Researcher: The target is a 2Fe-2S ferredoxin-type domain-containing protein from Verrucomicrobiota: MCLGGHAEDWDSSCRQVGRGRFDNLRMAKITILPAQATAEVPDGENLIEAGEAAGVEMEAGCFNCSCGTCVAEVVSGMENITEPTPEELDVLDQWNKDPEKFRLTCCNKILHGEVVLRAGH

The starting nanobody, numbered sequentially along its chain, is: QVQLQESGGGLVQPGGSLRLSCAASGFTISDYYMRWYRQAPGEEREFVAFIFPYVDATNYADSVKGRFTISRDNGKNTLYLQMNSLKPEDTAVYFCVASRRYRGSSWGQGTQVTVSS

Predicted starting complex, target first:
Amino acid sequence: MCLGGHAEDWDSSCRQVGRGRFDNLRMAKITILPAQATAEVPDGENLIEAGEAAGVEMEAGCFNCSCGTCVAEVVSGMENITEPTPEELDVLDQWNKDPEKFRLTCCNKILHGEVVLRAGH
Amino acid sequence: QVQLQESGGGLVQPGGSLRLSCAASGFTISDYYMRWYRQAPGEEREFVAFIFPYVDATNYADSVKGRFTISRDNGKNTLYLQMNSLKPEDTAVYFCVASRRYRGSSWGQGTQVTVSS
């Protein structure tokens, strides 16, 4: 699942989503706690940018799954987030975070549906 | 260098309209996540509106939905905020904000909007 033809978006399967003649853009919903900020975002959007679209100043340090600054609790919708890589799991382990409850937002995407994050700490 | 310059602020009566402009230089505006924030004296800055790169998807703070519209003109490399039905509580300095995935945000210097009889 990929949204917008951003020059840095990698996956060729995404090039037909969005602003073509027949727009079939699908939207996911992000909610950020404790702010209770909500936004609809294109399917496949990065979790940091989804939170920013909801109006939350999200924390991120590295954007490459290495520092852990972006860790957030997933209150609901874990099944709607990209699967963790071994690299992410190693970082979560270093911070003693359970990957069934916590994810690194900078290197993961909301694929569809709804996700509720507790972010900022 | 990413540079953002807001303009179009001013004094307006309640119920009036203003259009803010944010001229961008050093980057192509359609490649960036663009947004507006505002800050009244003594208050924390507050999200106003967001527009995604390349698509027309937008989001607004509840306090401005239906009254404000974010848009961009890629030919002029300029972001806009159309503000209608202005209220005294909309009084603030308005900031244009740009970011790109995997990078931090850049902020303009702001333009003052004052809504007063």

How does it sit?

Modeller: Its Y33, R35, F50 and F52 gather around the target's E45 and the helix carrying E49, E52 and A53. Framework Y37 and R45 meet target E57, while CDR3 reaches D9, E45 and F63. Every structure and outcome here is a computed prediction, with no laboratory measurement behind it.

Researcher: What comes of changing the binder's V to T at position 55 and Y to E at 102?

Modeller: Predicted binding is reduced, with no reliable placement. V55 has no lasting contact, but Y102 rests against target F63. Glutamate may suit that aromatic neighbour poorly, though the substitutions aren't separated.

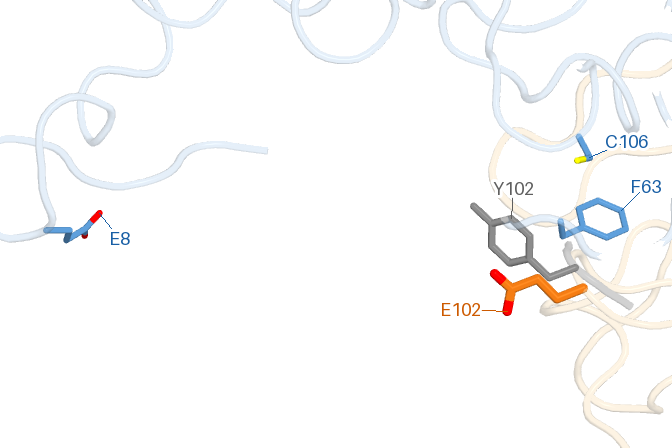
Y to E at position 102 near target E8, F63 and C106, with old side chains gray, new ones orange and target residues blue. In every panel, a dashed line is a polar contact in that particular model; some don't hold up in repeat predictions, and the text doesn't count them.

Researcher: And Y to F at both 33 and 102?

Modeller: This design underperforms badly in silico and finds no convincing pose. Both rings lose their hydroxyl, and Y33's hydrogen bond to target E45 is a plausible casualty.

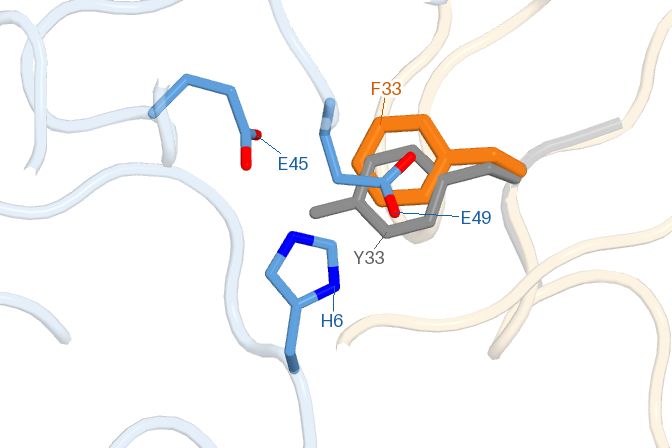
Y to F at position 33, overlaid on the earlier pose near target H6, E45 and E49.

Researcher: P to S at 53, with Y to G at 54?

Modeller: They are predicted to weaken binding greatly, leaving the docking uncertain. Both original residues touch target H6, and Y54 also meets G5. Losing a ring and proline's rigidity may loosen CDR2.

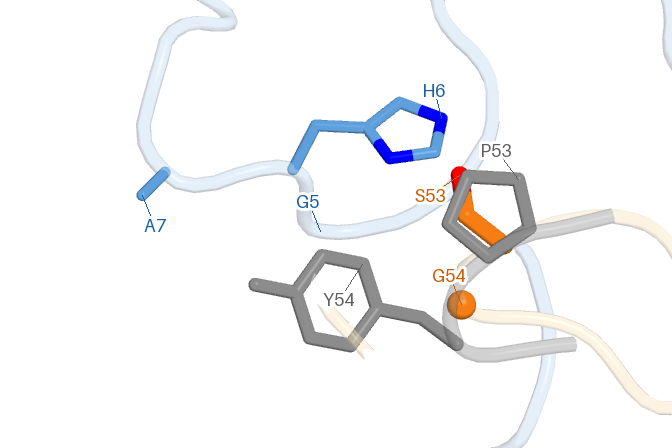
P to S at position 53 and Y to G at 54, overlaid on the earlier pose near target G5, H6 and A7.

Researcher: A to V at 57?

Modeller: That is predicted to strengthen binding. Alanine only grazes target M27, whereas valine nestles against it, probably burying more nonpolar surface. This becomes the template.

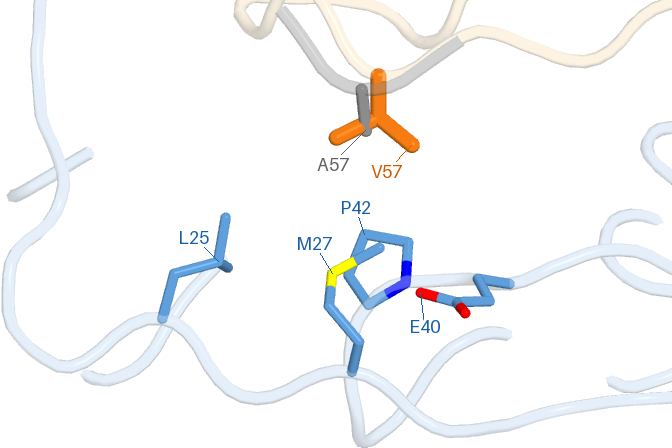
A to V at position 57 near target L25, M27 and P42.

Researcher: Y to L at 102, with G to P at 104?

Modeller: The pair outperforms the template in silico and is carried forward. L102 keeps the contact with target F63, adds I48 and hydrogen-bonds to E49 through its own backbone. P104, like the glycine, has no persistent partner, but may stiffen the loop. Either could contribute.

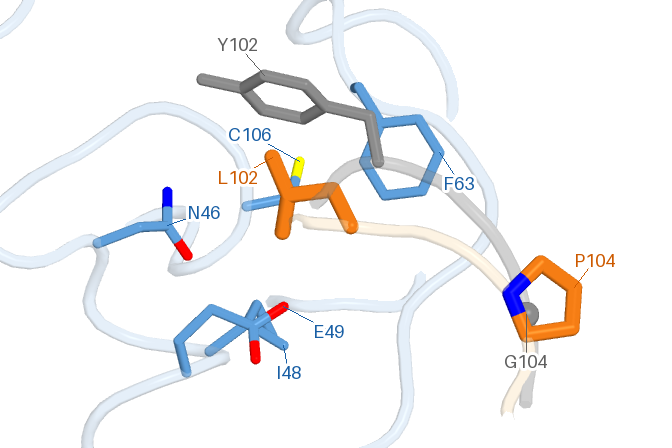
Y to L at position 102 and G to P at 104 near target I48, E49 and F63.

Researcher: S to D at 30, with R to Y at 101?

Modeller: Predicted binding is improved, giving a new template. Position 30 stays clear of the target. At 101, a salt bridge to target E45 gives way to a ring lying against W10, N46 and E49. The pose shifts, bringing binder Y54 onto W10 and P104 onto F63. Aromatic packing may outweigh the lost charge pair, although D30's share is unknown.

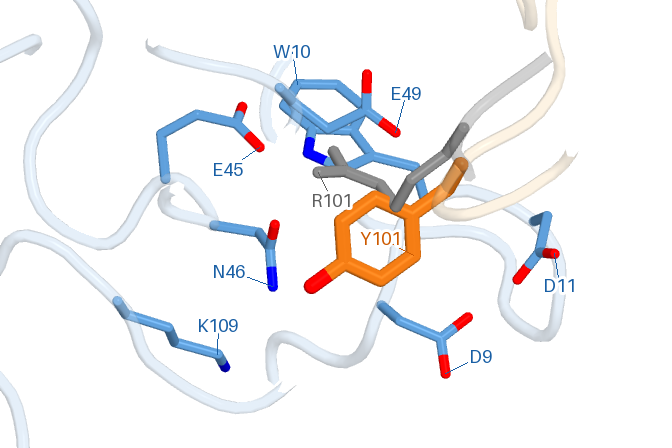
R to Y at position 101 near target W10, E45, N46 and E49.

Researcher: Y to G at 54, with Y back to R at 101?

Modeller: Together they are predicted to diminish binding. R101 regains the salt bridge to target E45, but neither position now touches W10, suggesting that the bridge cannot replace the two rings.

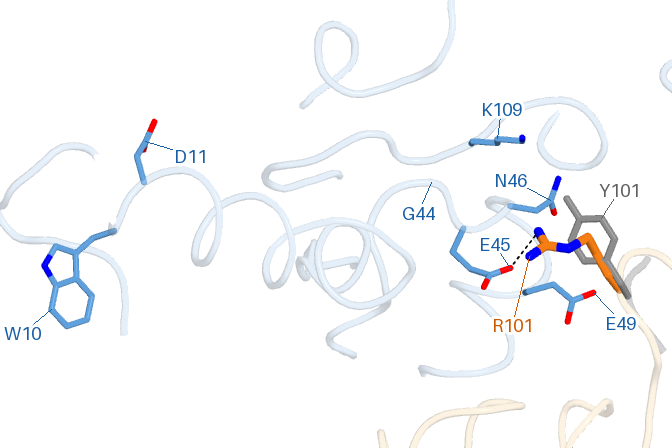
Y to R at position 101 near target W10, E45 and N46.

Researcher: F to L at 50, with F to W at 52?

Modeller: Predicted binding is sharply reduced, and no trustworthy pose emerges. F50 covers target E52 and A53, while binder F52 fits against V41, P42, E45 and A53. Shrinking one and enlarging its neighbour may spoil a close fit.

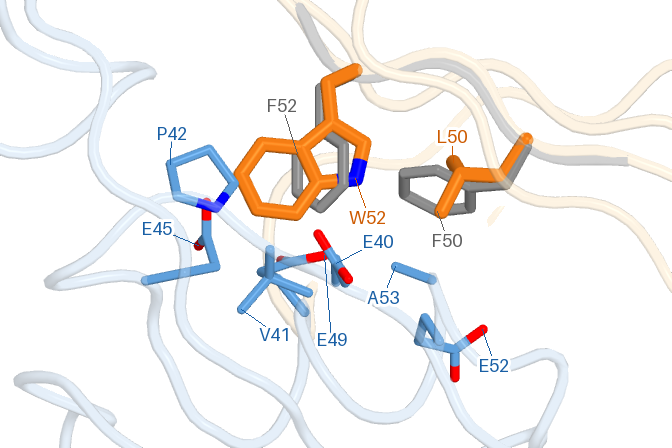
F to L at position 50 and F to W at 52, overlaid on the earlier pose near target V41, P42, E52 and A53.

Researcher: R to G at 100?

Modeller: Predicted binding is essentially unchanged, so the template stays. Either residue merely brushes target E49, and the long side chain seems dispensable.

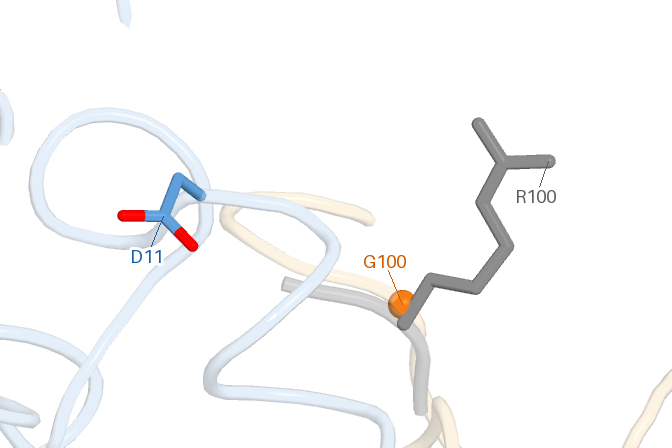
R to G at position 100 near target D11.

Researcher: R to E there?

Modeller: It performs about level with the template in silico and is not adopted. The faint contact with target E49 persists, so charge here appears unimportant. Binder Y54 slips off W10 without evident cost.

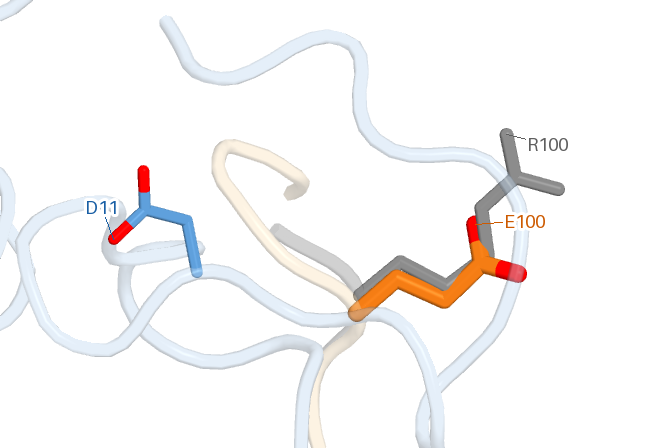
R to E at position 100 near target D11.

Researcher: V to M at 57, with L to V at 102?

Modeller: This design is predicted to weaken binding substantially. M57 extends beyond target M27 to L25, V41 and P42. V102 keeps F63 and the backbone bond to E49, trading N46 for I48 and E52. Binder R103 gains a salt bridge to E52 and a hydrogen bond to M58's backbone. However, Y54 leaves W10 and P104 leaves F63. Those losses may matter, but the contacts don't fully explain the drop.

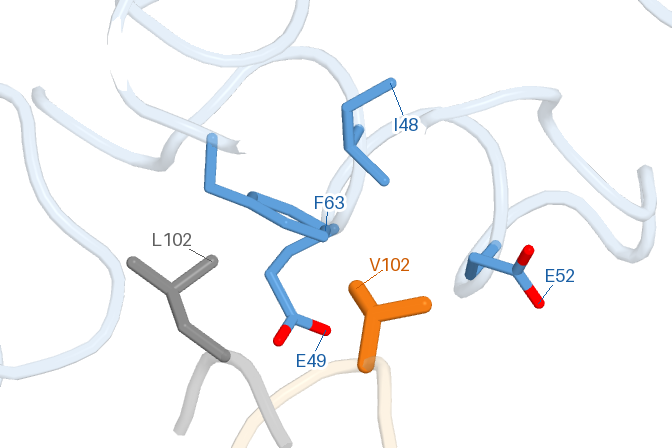
L to V at position 102, with the old binder overlaid on the new pose, near target I48, E49, E52 and F63.

Researcher: P to L at 104?

Modeller: That substitution alone underperforms heavily in silico. Leucine lacks proline's contact with target F63, and binder L102 loses N46. Proline's ring probably holds CDR3 in a shape that serves both positions.

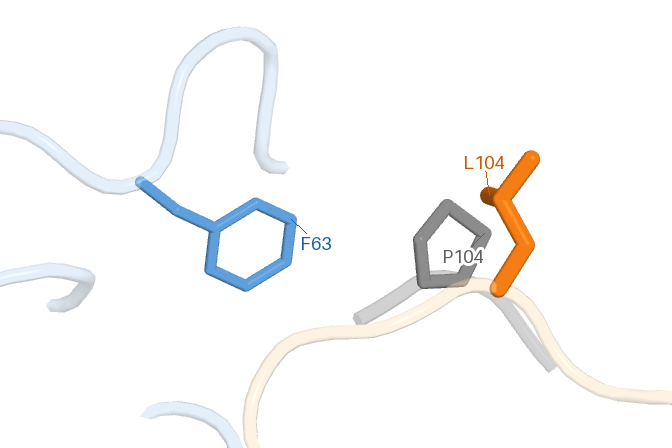
P to L at position 104 near target F63.

Researcher: L to M at 102?

Modeller: Predicted binding is reduced. Methionine still reaches target F63 but loses N46 and the backbone hydrogen bond to E49. Hydrophobicity alone seems insufficient, and leucine's shape may seat the loop better.

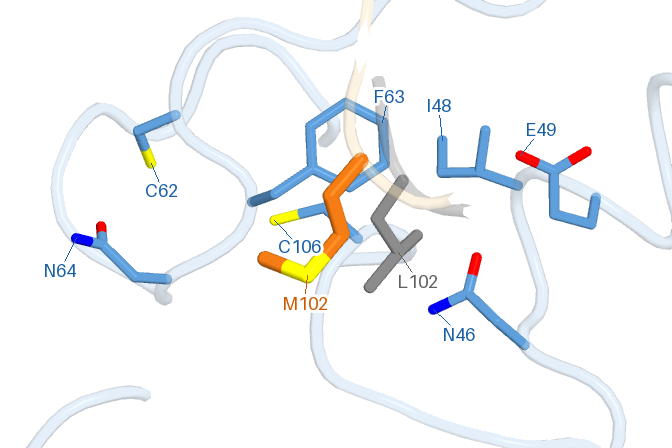
L to M at position 102 near target N46, E49 and F63.

Researcher: F to G at 50, with L to P at 102?

Modeller: These are predicted to diminish binding severely, with no dependable placement. Glycine removes the ring over target E52 and A53, and proline has no backbone NH to offer E49. Either could be responsible.

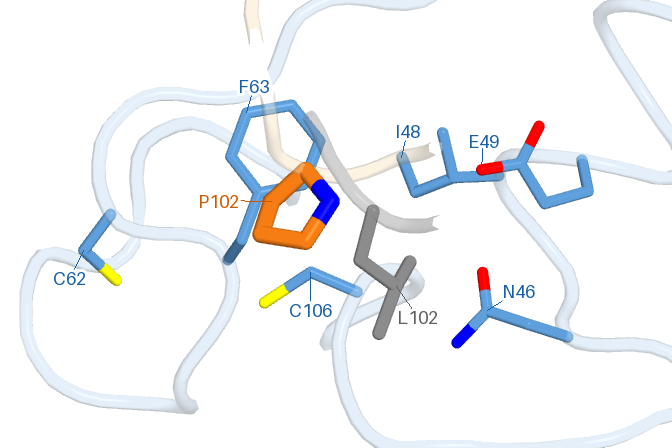
L to P at position 102, overlaid on the earlier pose near target N46, E49 and F63.

Researcher: F to V at 50, with P to A at 53?

Modeller: The design falls far below the template in silico, its pose unresolved. Valine may be too short to cover target E52 and A53, and alanine replaces a proline that now touches W10.

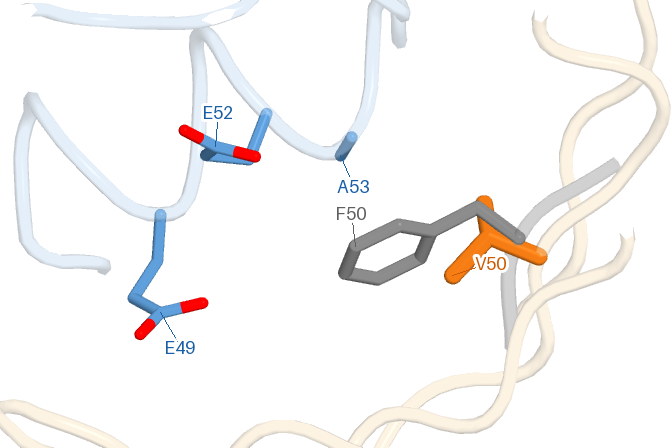
F to V at position 50 near target E49, E52 and A53.

Researcher: Y to K at 33, with Y to Q at 54?

Modeller: Predicted binding is greatly reduced, and the docking is again doubtful. Both tyrosines contact target W10, and Y33 also lies along E49 and hydrogen-bonds to E45. Flexible polar chains seem poor replacements, even with lysine's charge near those glutamates.

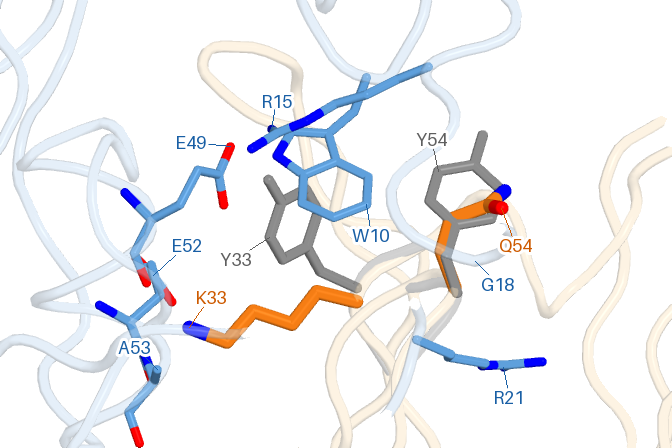
Y to K at position 33 and Y to Q at 54, overlaid on the earlier pose near target W10 and E49.

Researcher: Which design comes out best?

Modeller: The template carrying D30, V57, Y101, L102 and P104. Its predicted binding is greatly improved over the start, with a confidently modelled interface: QVQLQESGGGLVQPGGSLRLSCAASGFTIDDYYMRWYRQAPGEEREFVAFIFPYVDVTNYADSVKGRFTISRDNGKNTLYLQMNSLKPEDTAVYFCVASRYLRPSSWGQGTQVTVSS

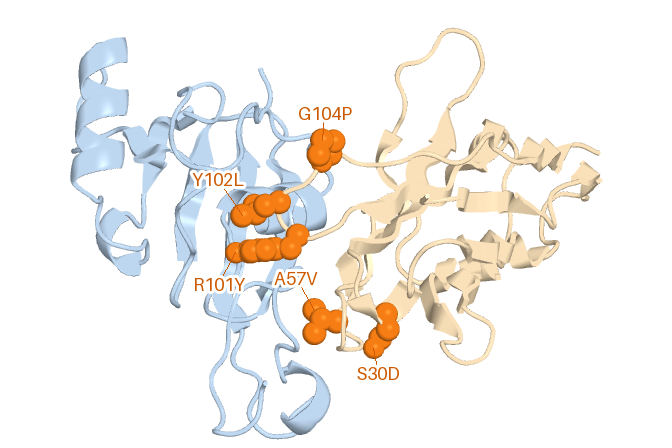
The final complex, with the target pale blue, the binder pale orange and side chains differing from the start as orange spheres.

Researcher: What does this target want from a binder?

Modeller: The predictions favor close-fitting rings and nonpolar side chains, despite the target's many acidic residues. Binder Y33, P53, Y54 and Y101 surround target W10, with Y33 also bonding to E45. F50 and F52 cover the patch around A53. Support for these positions comes from paired substitutions, so their individual importance is uncertain.

Single substitutions favor valine over alanine at 57, against target M27, and leucine over methionine at 102 and proline over leucine at 104, both against F63. Binder R35 and R45 form salt bridges to target E52 and E57, though neither is varied, and position 100 tolerates glycine or either charge.

The predictions argue against stripping away the aromatic rings, loosening the proline-braced loops or giving up the backbone bond from 102 to E49. Extra contacts or salt bridges do not by themselves make a better design.